The target was an RNA polymerase sigma factor from the Terrabacteria group, possibly a single domain of it.

Target sequence: MADSPLSTAHPWSGQAFTDLLAPLVEPGYRLACAMLHDPHAAEDAVQEASLIAWRKVGRLHDHSRLRGWFLGIVANECRNSRRRRWVTSVSHGLPAGLSVVSGEERVVRNTDLRRALSQLAHDDRLVVVLYFHLDMPLEEIAAVVGSSVGAARARLYRAVNRLRPDLAIQEALQ

Starting minibinder sequence: MSRIERILERERREFRRALKRAAKELAERLRRSGRYSPEEIREIVEDHVIAARIKFGFYLDELQDRLEAEERR

A model of the two together, with the target as the first chain:
């Protein structure tokens, strides 16, 4: 039957995979920053996503889907990053009220968008970031989030509608 | 007001002016086409305005981060 080795051997050496992933590191970091608003957590999320991608790249049959596939892993790591921080906070016994203030926002005012995004659940925030920040087409967003295009579109519209009052209120206050 | 804050506020003012002009131009183009009711024109323009505000918000966040990084050098 198969008299010679199948040509399905992994095409990726470690260096070849690193070169393939390199142009995606910046978009991945931009995504993670928008999701986490914490540059160190964003770097950690991209690093973890890169390791996961290395372990799983053999399951990717179509290299043209690499960007959406990788960014999906980054998004999942952003979700996990928030979970880990919650666990750490609880195990240190921090009072809930004492952990809400961040002095860094006082140096430069929080943008209206950052405040508005804080009101969105992870999946709603994700589609907004992918669509408006990364300029990703809905077909690719649907692949990233594992939904139909119609479902991704509906989520995007709902998320935008949730943002309208926050953005309008901020404009009126200026 | 810090130097960074002045730069960001200038960007906000310029964006507001550009957005108002673009919204007016879009509304006039749609009206001239004759294919849309006044209500439809308002809805289309509003959707474009909201999208532009969201995109500008991401731009401004990244500009702020870049300016803060440059100041630390």
């Amino acid at each position: 039957m198969a008299d010679s080795p199948l040509s399905t051997a992994h095409p990726w050496s470690g260096q070849a995979f690193t070169d393939l992933l390199a142009p995606l590191v910046e978009p991945g970091y931009r995504l993670a920053c928008a999701m986490l608003h914490d540059p160190h957590a964003a770097e950690d999320a991209v690093q973890e996503a890169s390791l996961i991608a290395w372990r799983k790249v053999g399951r990717l049959h179509d290299h043209s889907r690499l960007r959406g596939w990788f960014l999906g892993i980054v998004a999942n790591e952003c979700r996990n990053s928030r979970r880990r921080r919650w666990v750490t906070s609880v195990s240190h016994g921090l009072p809930a009220g004492l952990s809400v203030v961040s002095g860094e926002e006082r140096v430069v005012r929080n943008t209206d968008l950052r405040r508005a995004l804080s009101q969105l659940a992870h999946d709603d925030r994700l589609v907004v970031v992918l669509y408006f920040h990364l300029d990703m087409p809905l077909e690719e967003i649907a692949a990233v989030v594992g939904s139909s295009v119609g479902a991704a579109r509906a989520r995007l519209y709902r998320a935008v509608n949730r943002l309208r009052p926050d953005l309008a209120i901020q404009e009126a206050l200026q | 007001m810090s130097r960074i804050e002045r730069i960001l506020e200038r960007e906000r003012r310029e964006f507001r002016r550009a957005l108002k002009r673009a919204a007016k131009e879009l509304a006039e183009r749609l009206r001239r086409s004759g294919r849309y009711s006044p209500e439809e024109i308002r809805e289309i323009v509003e959707d474009h305005v909201i999208a532009a505000r969201i995109k500008f918000g991401f731009y401004l966040d990244e500009l702020q981060d870049r300016l803060e990084a440059e100041e630390r050098r």

All structures and outcomes described here were computed, and none has been tested in the laboratory.

The first design, I4V/E46Q/A51S/F58M, was predicted to be harmful. On the binder's second helix, Q46 gave up the salt bridge that E46 had made with target R164, and S51 only grazed target F132, against which A51 had rested. M58 kept most of the phenylalanine's largely hydrophobic site but lost target A34. Hydrogen bonds to target T111 and H133 also disappeared, and a new salt bridge to target R106 evidently did not compensate. No single edit could be blamed.

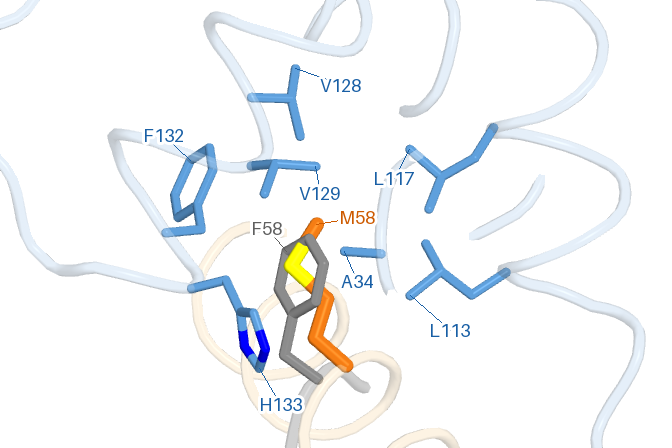
F58M beside target A34, L113, L117, V128, V129, F132 and H133, with the old side chain gray, the new one orange and the target's residues blue. Here and below, any dashes link polar atoms that lie close in one sampled model; the text follows the consensus of the predictions, so the two can differ.

E9F/I50L/A51L/E62T was predicted to be very harmful. Binder position 9 stayed clear of the target, while both new leucines reached target V160. However, T62 lacked the length and charge of E62, which had formed a salt bridge with target R30 and a hydrogen bond with target H133. Binder E46 also lost target R164, so the added hydrophobic contact came with polar losses at both ends of the interface.

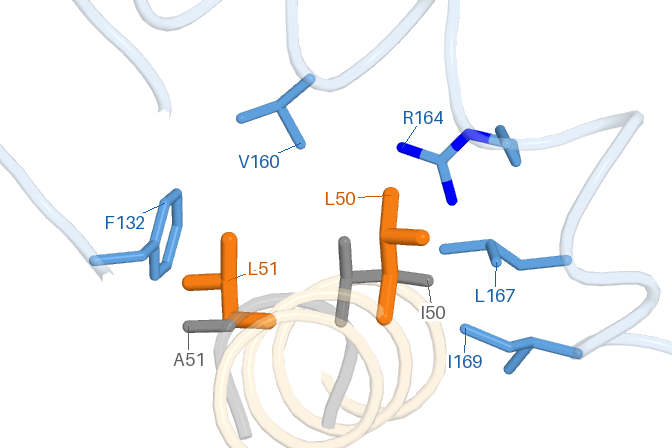
I50L and A51L with target F132, V160, R164, L167 and I169.

The single edit L60E was also predicted to do great harm to the starting design. Neither side chain made a steady contact with the target, yet the binder shifted, breaking the links from its E46 to target R164 and its D61 to target T111. The effect appeared to be indirect.

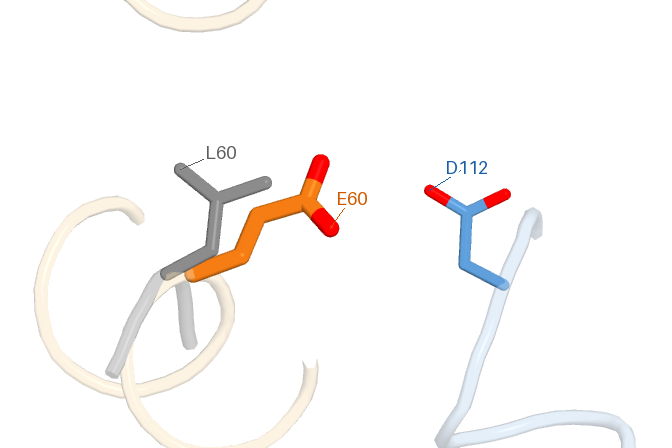
L60E near target D112.

For R16L/F58M/E62M/E68D, the prediction was again very harmful. No reliable bound arrangement emerged, so the new contacts could not be read. Binder R16 and E68 had been marginal, making the loss of the F58 ring and the E62 charge the likelier causes, although neither was isolated.

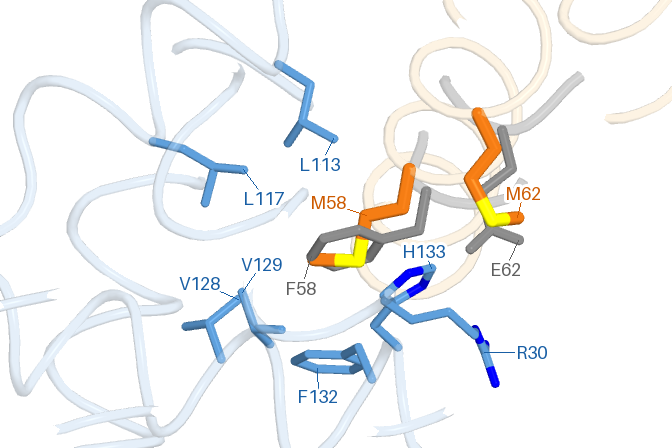
F58M and E62M with target R30, L113, L117, V128, V129, F132 and H133.

K55E alone was predicted to be severely harmful, and it too left the binder's placement uncertain. Binder K55 had lain against target F132 and paired with target D135. Lysine suited both roles, having a hydrocarbon stem and a positive tip, whereas glutamate would probably have been repelled by the aspartate.

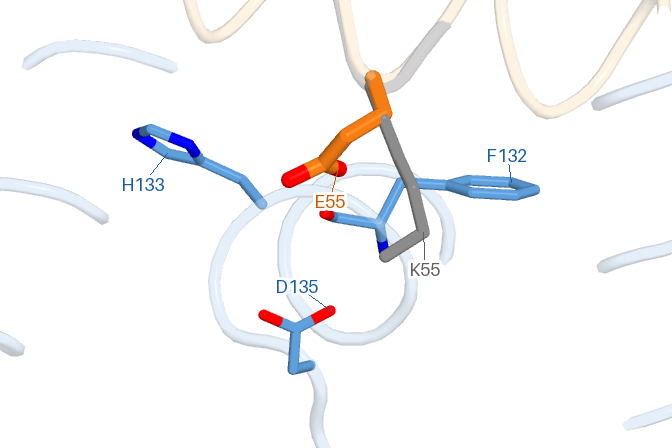
K55E, laid onto the earlier design's pose, with target F132, H133 and D135.

I50V was predicted to be helpful. Valine, one carbon smaller, rested against target R164 just as isoleucine had. It may have fitted more comfortably, but the contacts did not explain the gain. This became the working design.

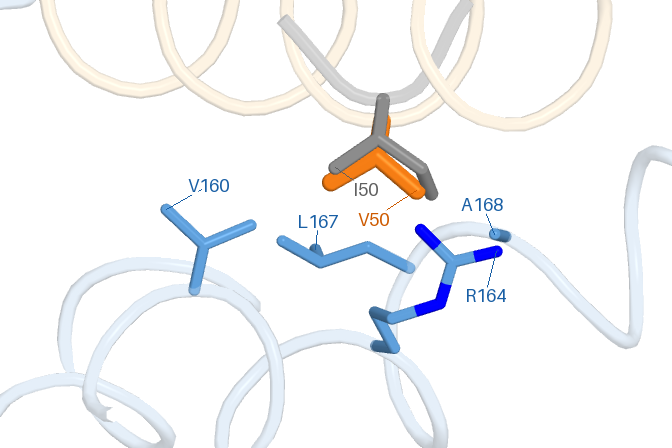
I50V with target V160, R164, L167 and A168.

On this new background, L60E was predicted to be harmful. Binder position 60 again had no steady partner with either side chain, and the binder adopted a different pose. No direct contact accounted for the loss, and the leucine was retained.

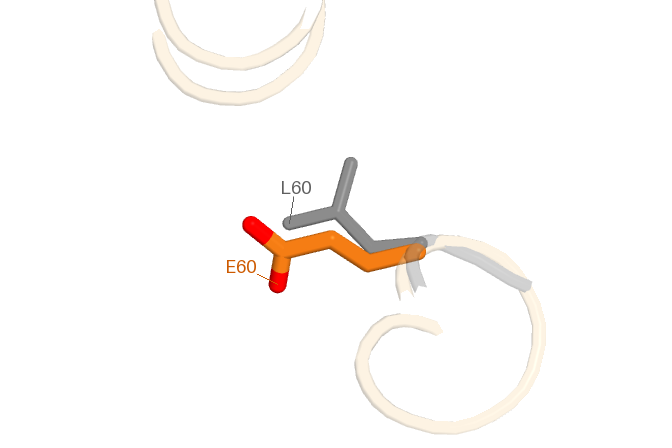
L60E, with the old binder laid onto the new pose and no target residue close enough to draw.

The prediction for R53L was helpful. In the working design, binder R53 had leaned on target L167 and hydrogen-bonded to its backbone. Leucine gave up that bond but touched both L167 and I169 of the target, suggesting that this patch preferred a nonpolar partner. Binder V50 also moved from target R164 to I169, and binder K20 reached target Q174. The edit joined I50V in the working design.

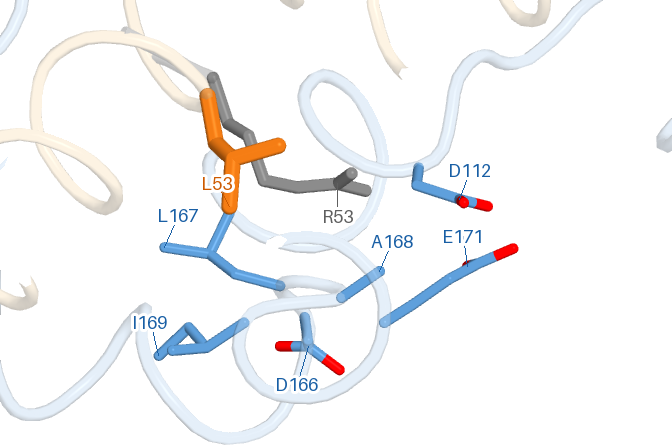
R53L with target residues including L167, A168, I169 and E171.

R16E was predicted to be harmless, though it brought no benefit. Binder R16, on the first helix, had only brushed target E171, and glutamate put a like charge nearby. Binder V49 gained target I169 while K20 lost target Q174. This edge of the interface seemed tolerant of charge reversal, and the working design stayed unchanged.

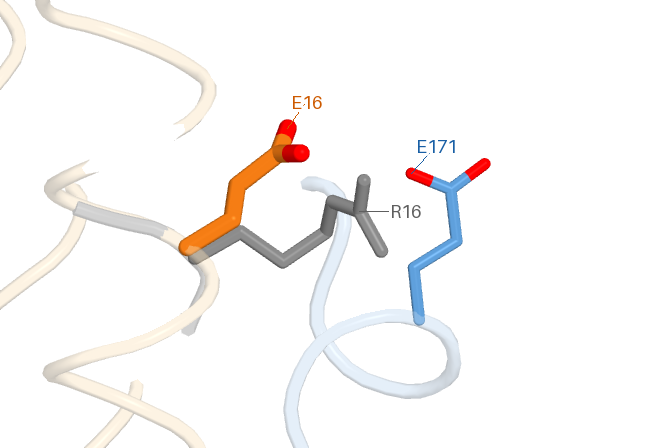
R16E beside target E171.

R16N/K20E/E46R/V49I was predicted to be strongly harmful. Binder R46 replaced an attraction to target R164 with a like charge, a plausible source of trouble. In addition, E20 lost the lysine's contacts with target A172 and Q174, I49 lost the valine's contact with target L173, and N16 found no steady partner. The binder shifted, and its L53 came away from target I169.

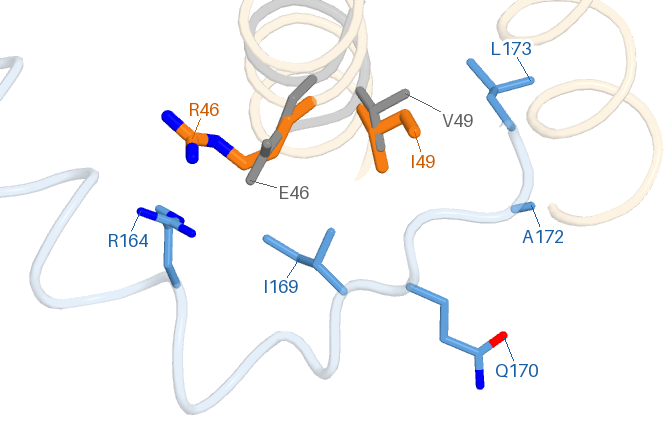
E46R and V49I with target R164, I169, Q170, A172 and L173.

By itself, D61M was predicted to be harmful. Binder D61 had formed a salt bridge with target R114. Methionine still lay against that arginine, but it could not pair with the charge and found no additional partner in this design.

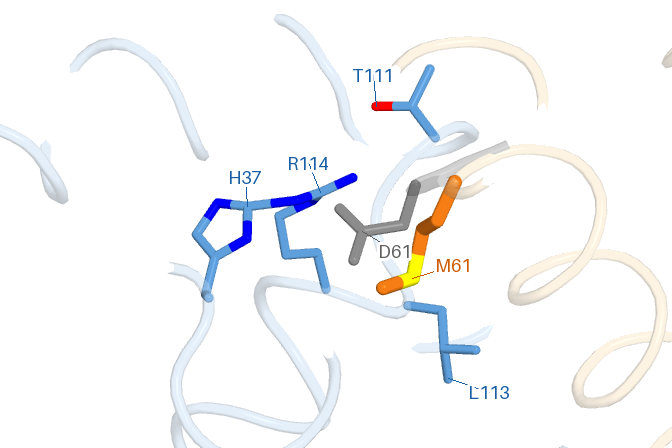
D61M with target H37, T111, L113 and R114.

L60E, now made with both V50 and L53 present, was predicted to be harmless. Leucine and glutamate alike only skimmed target T111. The cost of this edit evidently depended on the rest of the binder, but with no gain it was not carried forward.

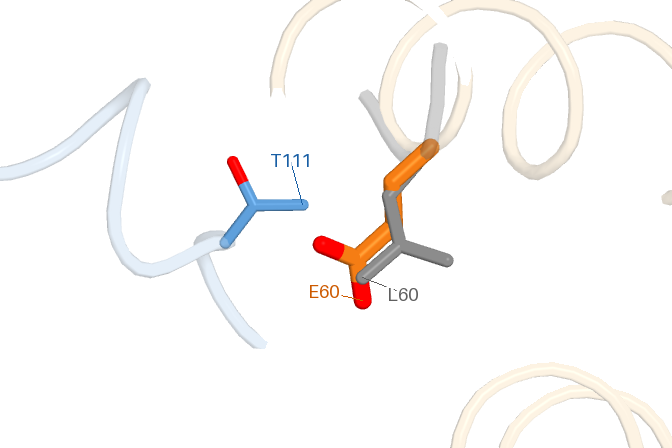
L60E beside target T111.

D61E proved harmful in the prediction. Although it preserved the negative charge, binder E61 touched target R114 without forming the salt bridge. The extra methylene probably misplaced the carboxylate, and a new contact between binder V50 and target L167 did not make up for it.

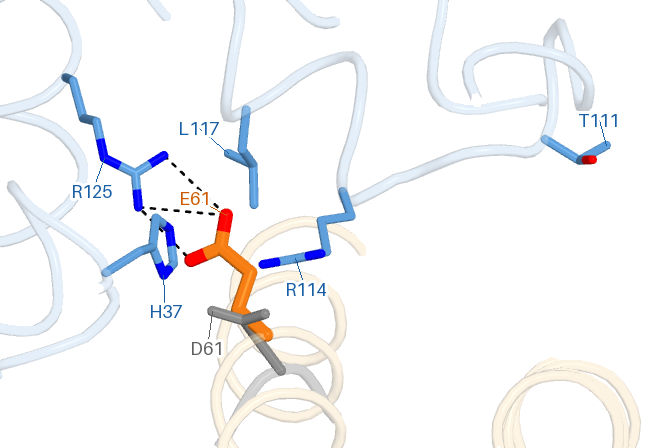
D61E with target H37, T111, R114, L117 and R125.

The combination R12Y/R16L/L60E/D61M was predicted to be helpful. Binder M61 again lacked the salt bridge, but now reached target L113 and L117 as well as R114, and E60 settled against target N110. On the first helix, L16 rested on target E171 and A172, while Y12 lightly touched target A168 and E171. Binder L53 gained target A168, although K20 lost target Q174. Since D61M alone had been harmful and L60E neutral, the benefit presumably came from the first-helix edits or from cooperation within the set. All four entered the working design.

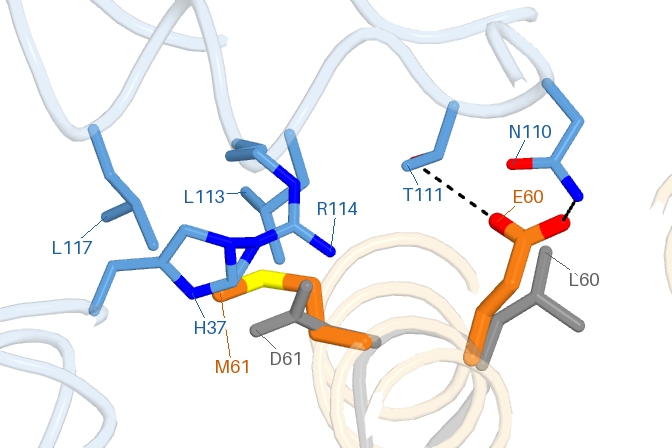
D61M and L60E with target H37, N110, T111, L113, R114 and L117.

E60I was predicted to be harmful. Isoleucine lost the contact that binder E60 had made with target N110 and gained nothing steady in return. In this setting, a flexible polar side chain seemed better suited to the target's polar loop than a branched hydrophobic one.

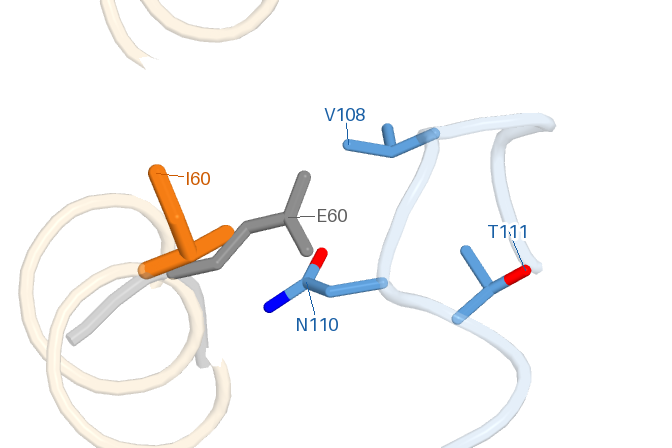
E60I with target V108, N110 and T111.

A very harmful outcome was predicted for E46L/K55Q/F58L/E62A. The binder lost its salt bridges to target R164, D135 and R30. Its L58 also touched only target F132 and H133, leaving the rest of the phenylalanine's site unfilled. Binder L46 and Q55 kept their contacts with target I169 and F132, respectively, but the separate costs of the edits could not be distinguished.

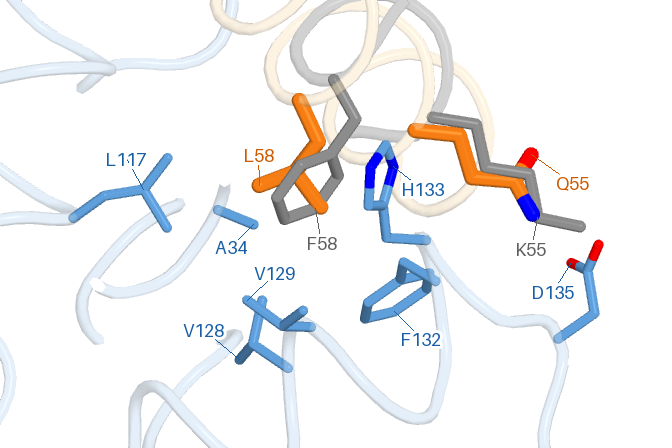
F58L and K55Q with target A34, L117, V128, V129, F132, H133 and D135.

K24N/E46Q/L53D/E62T was likewise predicted to be very harmful. Binder D53 put a charge beside a nonpolar patch, keeping target I169 but losing L167 and A168. Binder Q46 and T62 gave up the salt bridges to target R164 and R30, while N24 lost only a faint contact. The first helix exchanged contacts with target E171 and A172 for others with I169 and L173, which did not rescue the design.

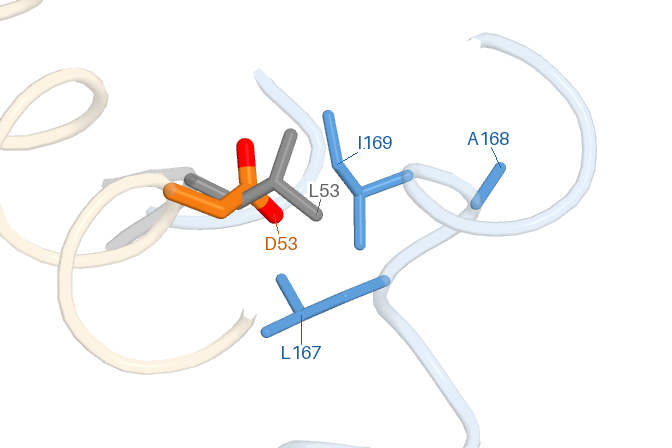
L53D with target L167, A168 and I169.

The best design overall was therefore the working design carrying R12Y/R16L/I50V/R53L/L60E/D61M. It was predicted to be far better than the start, with a confidently modelled interface.

Final sequence: MSRIERILEREYREFLRALKRAAKELAERLRRSGRYSPEEIREIVEDHVVAALIKFGFYEMELQDRLEAEERR

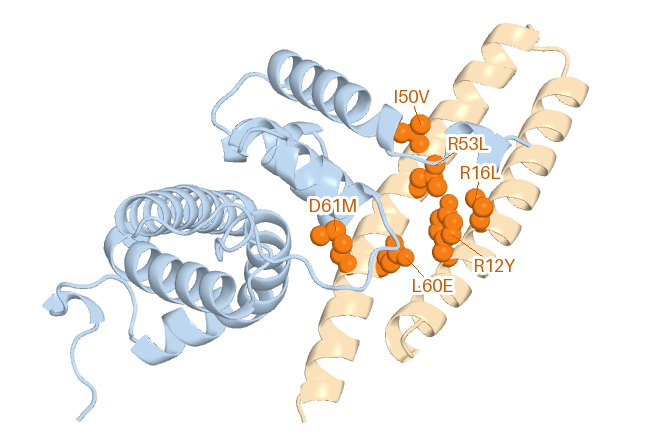
The final complex, with the target pale blue, the binder pale orange and the side chains that differ from the start shown as orange spheres.

Taken together, the predictions favored a binder whose second helix laid hydrophobic side chains along the target, flanked by matching charges. At the center, binder F58 filled the site formed by target A34, L113, L117, V128, V129, F132 and H133, with binder A51 and I54 also covering F132. Every design that replaced this ring fared worse, although each carried other edits. Nearby, a compact valine at binder position 50 and a leucine at 53 suited the target's L167 to I169 segment, and binder L16, L19 and K20 covered target A172.

The favored charges were an acid at binder position 46 for target R164, a lysine at 55 for target D135, and an acid at 62 for target R30 and H133, with the evidence most direct at 55. Binder D65 and E68 also paired with target R106 in the final model. Positions 60 and 61 depended on context: aspartate was preferred at 61 when edited alone, whereas E60 and M61 succeeded in the company of Y12 and L16. The predictions argued against reversing or removing the main paired charges, shrinking F58, or placing a charge at 53, and against assuming that an edit would behave the same way on every background.